The starting design is a 64-residue minibinder that meets its target, an ester cyclase from unclassified Acidobacteriota, through helices 1, 2 and 4 and nearby loops. All structures here are computed, and each binding change comes from a model's assessment of the predicted interface, not from measurement.

Target: MTRAELQAVTDRLIEATNRHDPKALTALYAADATVDSPMFATLHGRAAIEDSFRNFFKIFPDVVITIEDVLIDPPGMAVTTRNTATQQGELFGLPPTQRHVEFVVTRIVTCADGLIASERRIYDFTGLLVQLGVLRARPAKPA

Starting binder: MSEFMKVLKALVKDPELAEEFNEALAADDDESIKNLVKMLTAIGFESADAAVNFAKKLKEELQQ

Binder helix 1 lies across a largely hydrophobic patch formed by target M39, F92, L94, F125, L129 and V134. Helices 2 and 4 flank the target's tail, where binder E19 and D28 form salt bridges with R136 and R138. This is the initial working design, and each trial is compared with the working design of the moment.

The first trial combines L8->Y in helix 1 with L62->R in helix 4, and is predicted to destabilize the complex. Y8 keeps leucine's contacts with target F92, L129 and V134, adds L91 and L94, and hydrogen-bonds to the L91 backbone. R62 gains a bond to the target's R136 backbone, but gives up leucine's packing against T126, A137 and R138 and brings positive charge near R138. The arginine seems the likelier liability, though the effects are not separated.

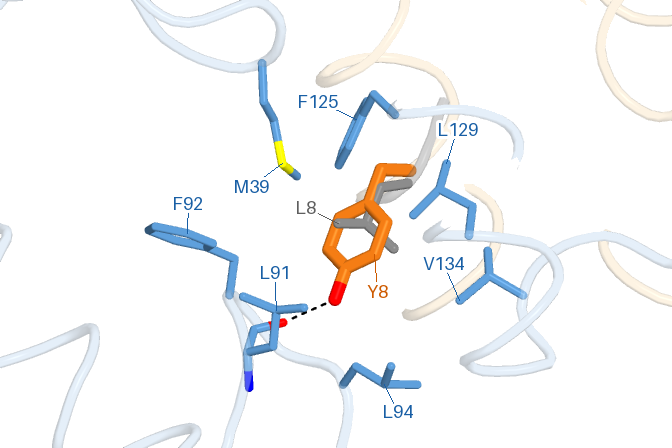
L8->Y near target L91, F92 and L129, with the old side chain gray, the new one orange and target residues blue. In every panel, a dashed line is a polar contact in that particular model; only those that persist from model to model count as bonds in the text.

With M5->L and V12->F, both in helix 1, predicted affinity falls sharply. Methionine lies against target M39 and F92, whereas the shorter, branched leucine only grazes M39. F12 adds target F92 and V134 to valine's contacts with G93 and L94. Lost reach at position 5 or excess bulk at 12 could be responsible.

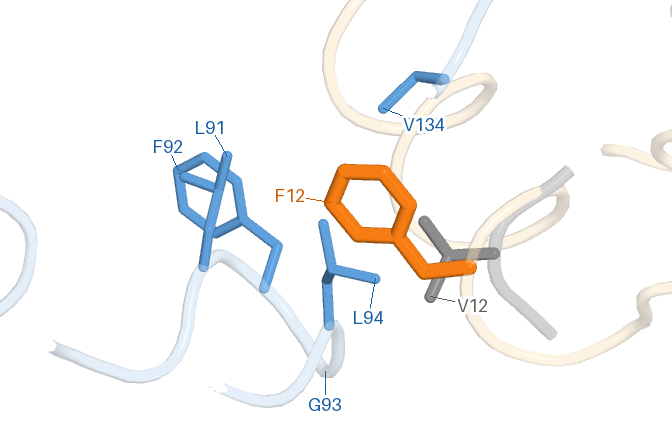
V12->F beside target F92, G93, L94 and V134.

K59->A, in helix 4, is predicted to diminish binding. It removes a positive charge near target R138, and alanine still touches that residue and bonds to it through the backbone. However, binder Q63 loses its hydrogen bond to R138, and S2 its bond to target P38. Those losses may outweigh the relief from repulsion.

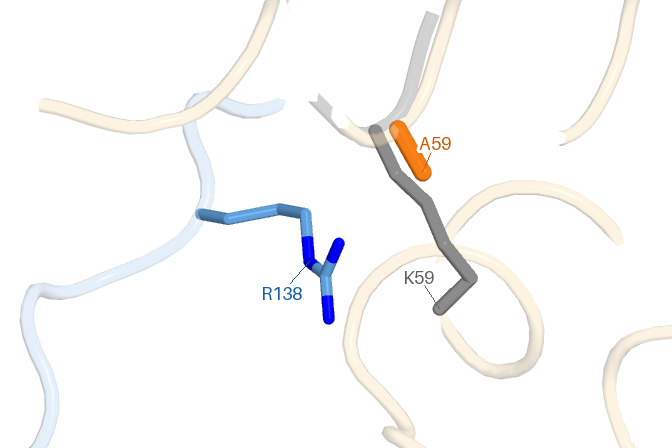
K59->A beside target R138.

Predicted affinity drops with L8->A. Of leucine's three target partners, F92, L129 and V134, alanine reaches only L129. A methyl group probably leaves this hydrophobic space underfilled.

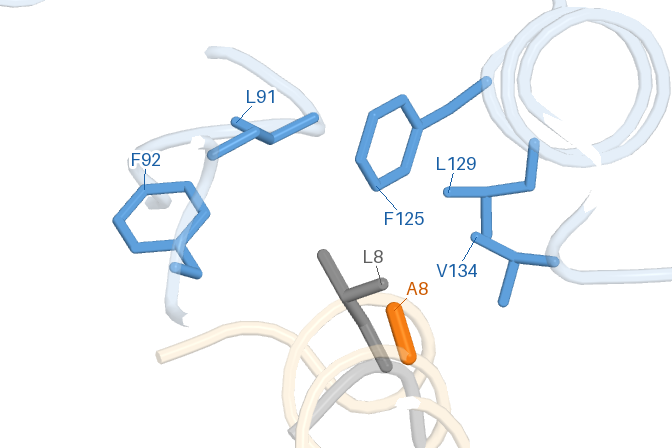
L8->A facing target F92, L129 and V134.

D28->N, in the loop after helix 2, leaves predicted binding about the same. The salt bridge to target R138 becomes a hydrogen bond, suggesting that the charge itself matters little here.

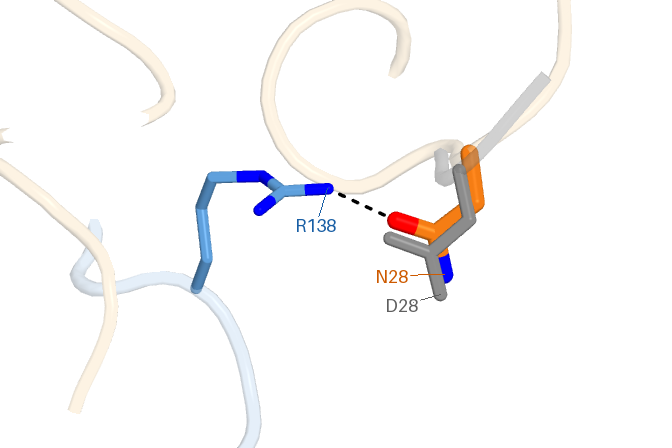
D28->N beside target R138.

N22->W, in helix 2, is predicted to destabilize the complex severely. Asparagine hydrogen-bonds to the backbone of target V134 and R136 while nestling against L135 and R136. The variant cannot be placed reliably, so its contacts are unknown, but a bulky indole is unlikely to reproduce the small amide's paired bonds.

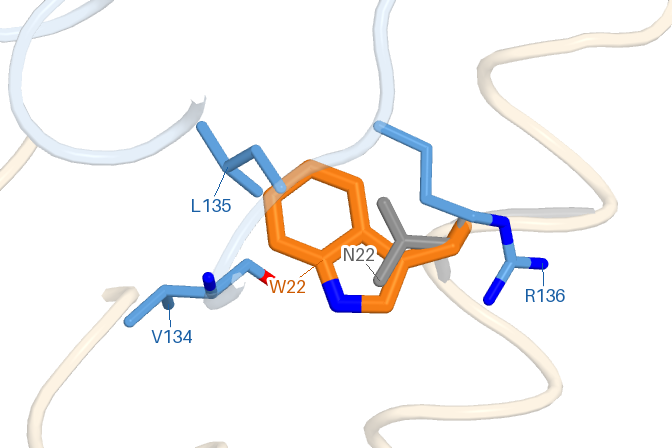
N22->W, overlaid on the earlier pose, by target V134, L135 and R136.

Next door, E23->L makes no appreciable difference to predicted affinity. Both side chains merely brush target R136, as expected of a peripheral position.

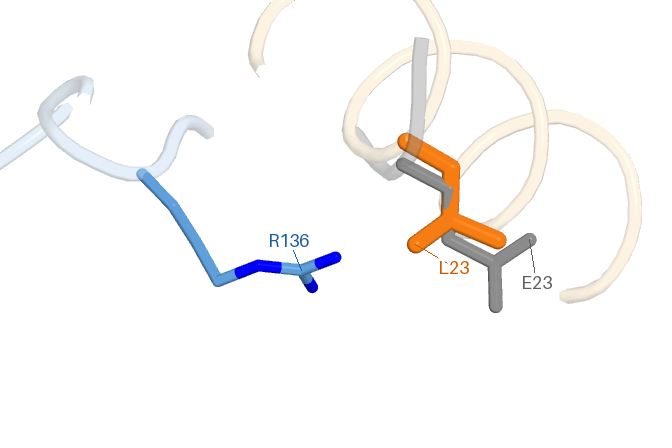
E23->L near target R136.

V12->H is predicted to diminish binding greatly. Valine sits against target G93 and L94, while the histidine variant has no dependable modelled placement. A larger, polar ring may fit poorly against this loop.

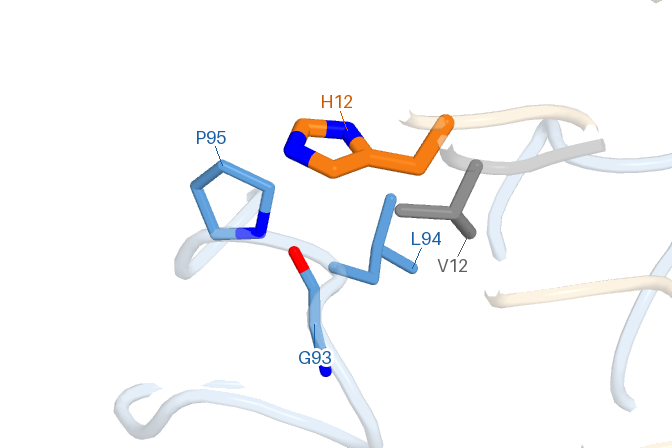
V12->H beside target G93, L94 and P95.

Pairing D28->P with E61->R in helix 4 leaves predicted affinity essentially level. R61 turns glutamate's repulsion from target D124 into a salt bridge and still touches T126, though the hydrogen bond to it is gone. P28 has no lasting target contact, and binder L25 and A27 lose their backbone bonds to R138. Gains and losses may cancel. The starting design remains the working design.

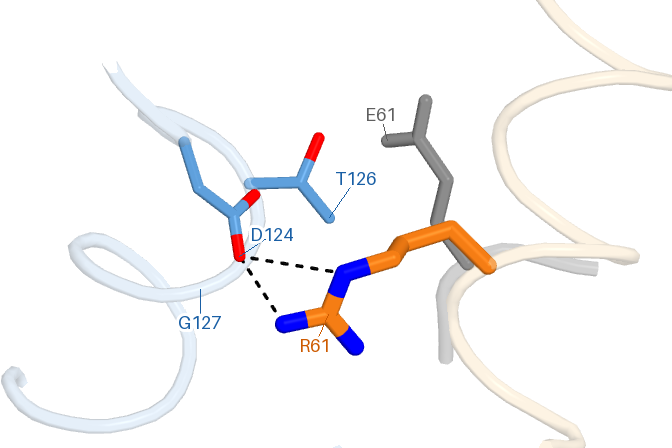
E61->R near target D124 and T126.

F4->H in helix 1, together with E23->V, is predicted to boost binding. Histidine preserves phenylalanine's contacts with target F125 and T126 and adds a hydrogen bond to T126, while binder E61 no longer sits close to target D124. V23, like glutamate, hardly meets target R136. The new bond is a plausible cause, but neither mutation is tested alone. Both enter the working design.

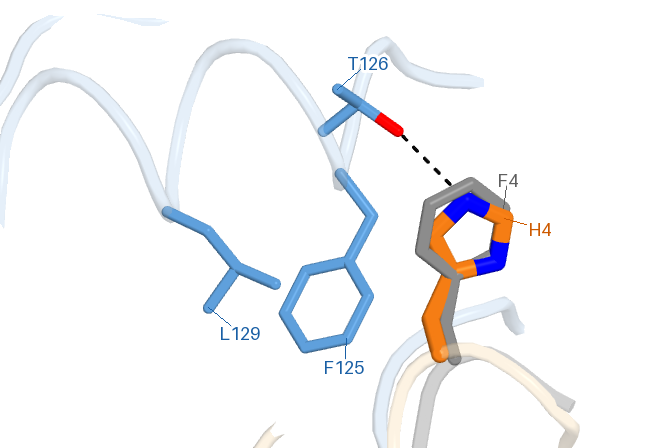
F4->H beside target F125, T126 and L129.

Predicted affinity rises with L8->F. In the working design, leucine touches target L91, F92, L129 and V134. Phenylalanine keeps all of these and reaches L94, although binder H4 loses its packing against T126. Given the alanine result, fuller occupation of this hydrophobic space is the likely benefit. Tyrosine made similar contacts, so its partner R62 may have masked a gain. F8 is carried forward.

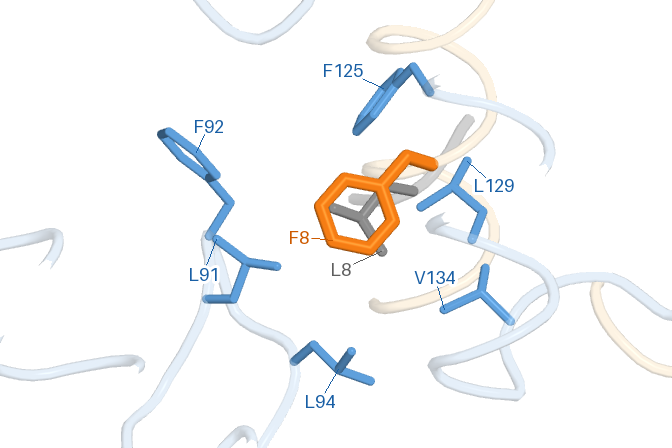
L8->F among target L91, F92, L94, L129 and V134.

L62->D is predicted to destabilize the complex markedly. Leucine here touches target T126, L135, A137 and R138, with a backbone-to-backbone bond to R138. Aspartate trades all this for a salt bridge to R138, the binder repositions, and H4 loses its bond to T126. Both charges tried at 62 accompany predicted losses, suggesting that nonpolar packing matters more there than charge pairing.

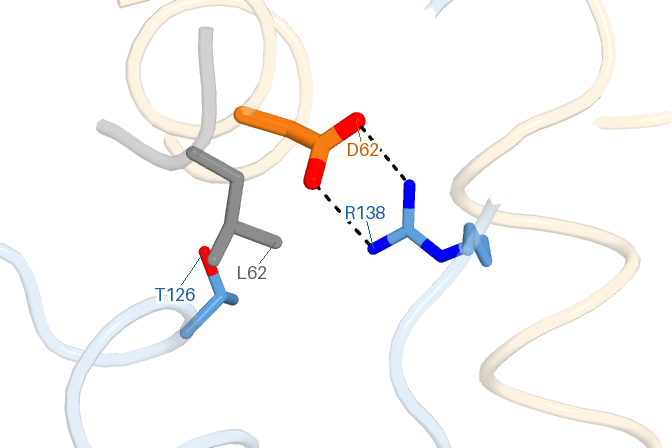
L62->D by target T126 and R138, with the old binder overlaid on the new pose.

Combining the reversion H4->F with D28->F sends predicted affinity steeply down. The mutations remove the groups that hydrogen-bond to target T126 and pair with R138, and the resulting arrangement is too uncertain to read. Because F4 was accommodated in the starting design, and earlier replacements of D28 were tolerated, aromatic bulk at 28 is a suspect, though an unconfirmed one.

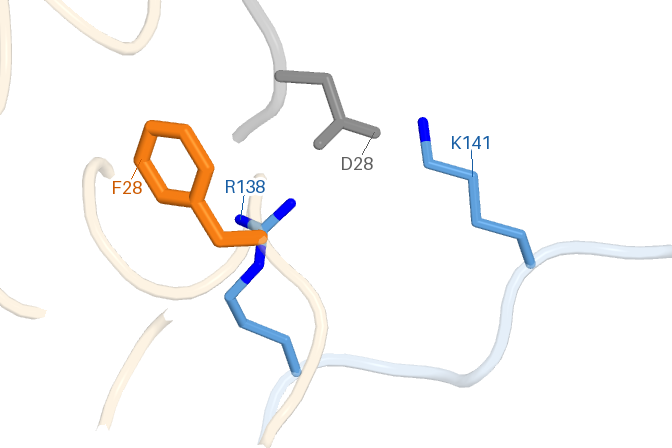
D28->F, overlaid on the earlier pose, near target R138 and K141.

K9->M and L11->R, both in helix 1, are together predicted to diminish binding drastically. Beforehand, K9 leans on target F92 and L11 on V134; afterwards, no trustworthy binding mode emerges. Putting a charge against nonpolar V134 may be costly, but the methionine could also contribute.

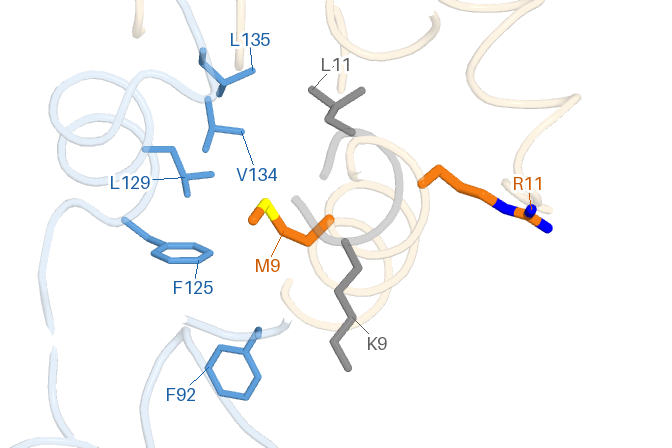
K9->M and L11->R, overlaid on the earlier pose, near target F92, V134 and L135.

A large fall in predicted affinity follows E19->A in helix 2 with Q64->F at the binder's C-terminus. Alanine loses the salt bridge to target R136. F64 retains contact with target A137 but loses A140 and the backbone bond to R138, and binder Q63 releases the P139 backbone. The hold on the target's tail loosens at two places, and either could dominate.

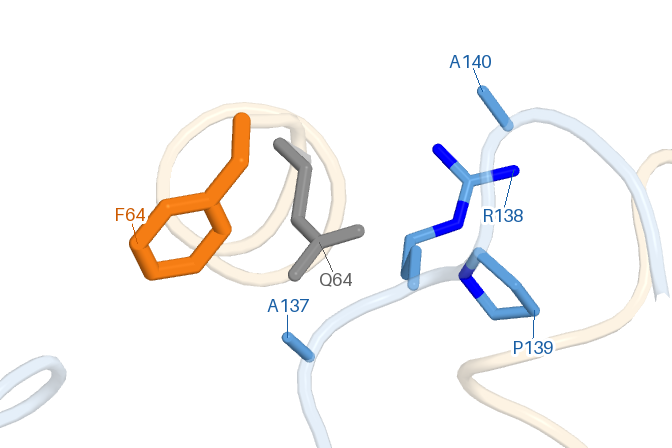
Q64->F along target A137, R138, P139 and A140.

N22->V is predicted to destabilize the complex strongly. Valine still touches target L135, but its side chain cannot hydrogen-bond to the backbone of V134 and R136. The binder settles differently, losing the bond from H4 to target T126. With both a large and a small replacement faring badly, the amide's bonding looks more important than size alone.

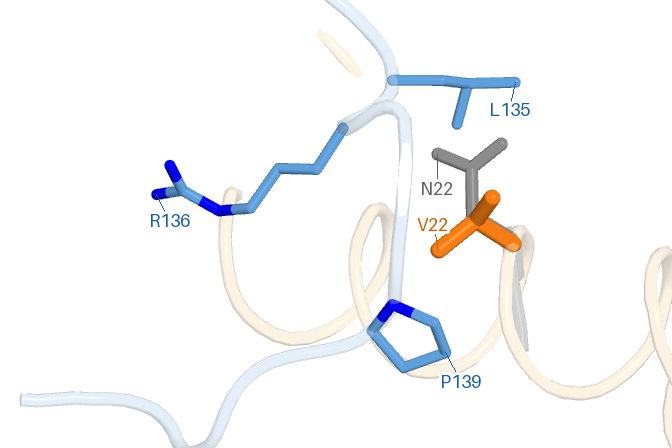
N22->V near target L135 and R136, with the old binder overlaid on the new pose.

The best design overall carries F4->H, L8->F and E23->V. Its interface is modelled with confidence, and its predicted binding is far stronger than that of the starting design.

Final binder: MSEHMKVFKALVKDPELAEEFNVALAADDDESIKNLVKMLTAIGFESADAAVNFAKKLKEELQQ

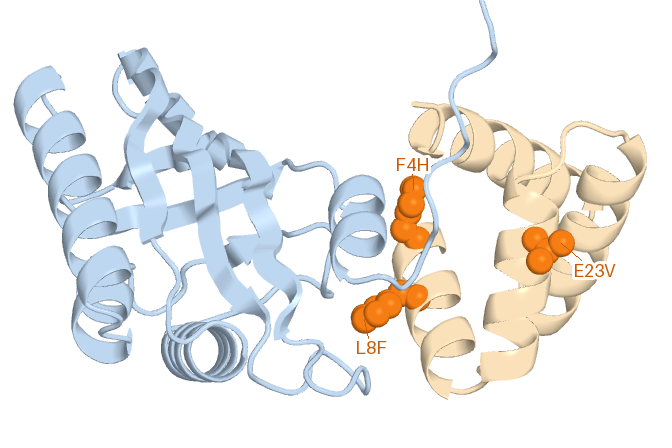
The final complex, with the target pale blue, the binder pale orange and side chains that differ from the start as orange spheres.

Against this target, the predictions favor a binder that fills the hydrophobic patch and grips the tail's backbone. The clearest preferences are phenylalanine at binder position 8, among target L91, F92, L94, L129 and V134; asparagine at 22, bonding to the V134 and R136 backbone; compact valine at 12; and nonpolar leucine at 62. Lysine also fares better than alanine at 59, despite nearby target R138. Evidence from paired mutations more tentatively supports a hydrogen-bonding ring at 4 and keeping M5, K9, L11, E19 and Q64. Position 23 appears permissive, and 28 can do without its charge.

The predictions argue against shrinking position 8, placing rings at 12, removing the amide at 22 and putting charge at 62, and less certainly against arginine at 11 or phenylalanine at 28. In these models, a new salt bridge is no substitute for close packing and backbone hydrogen bonds.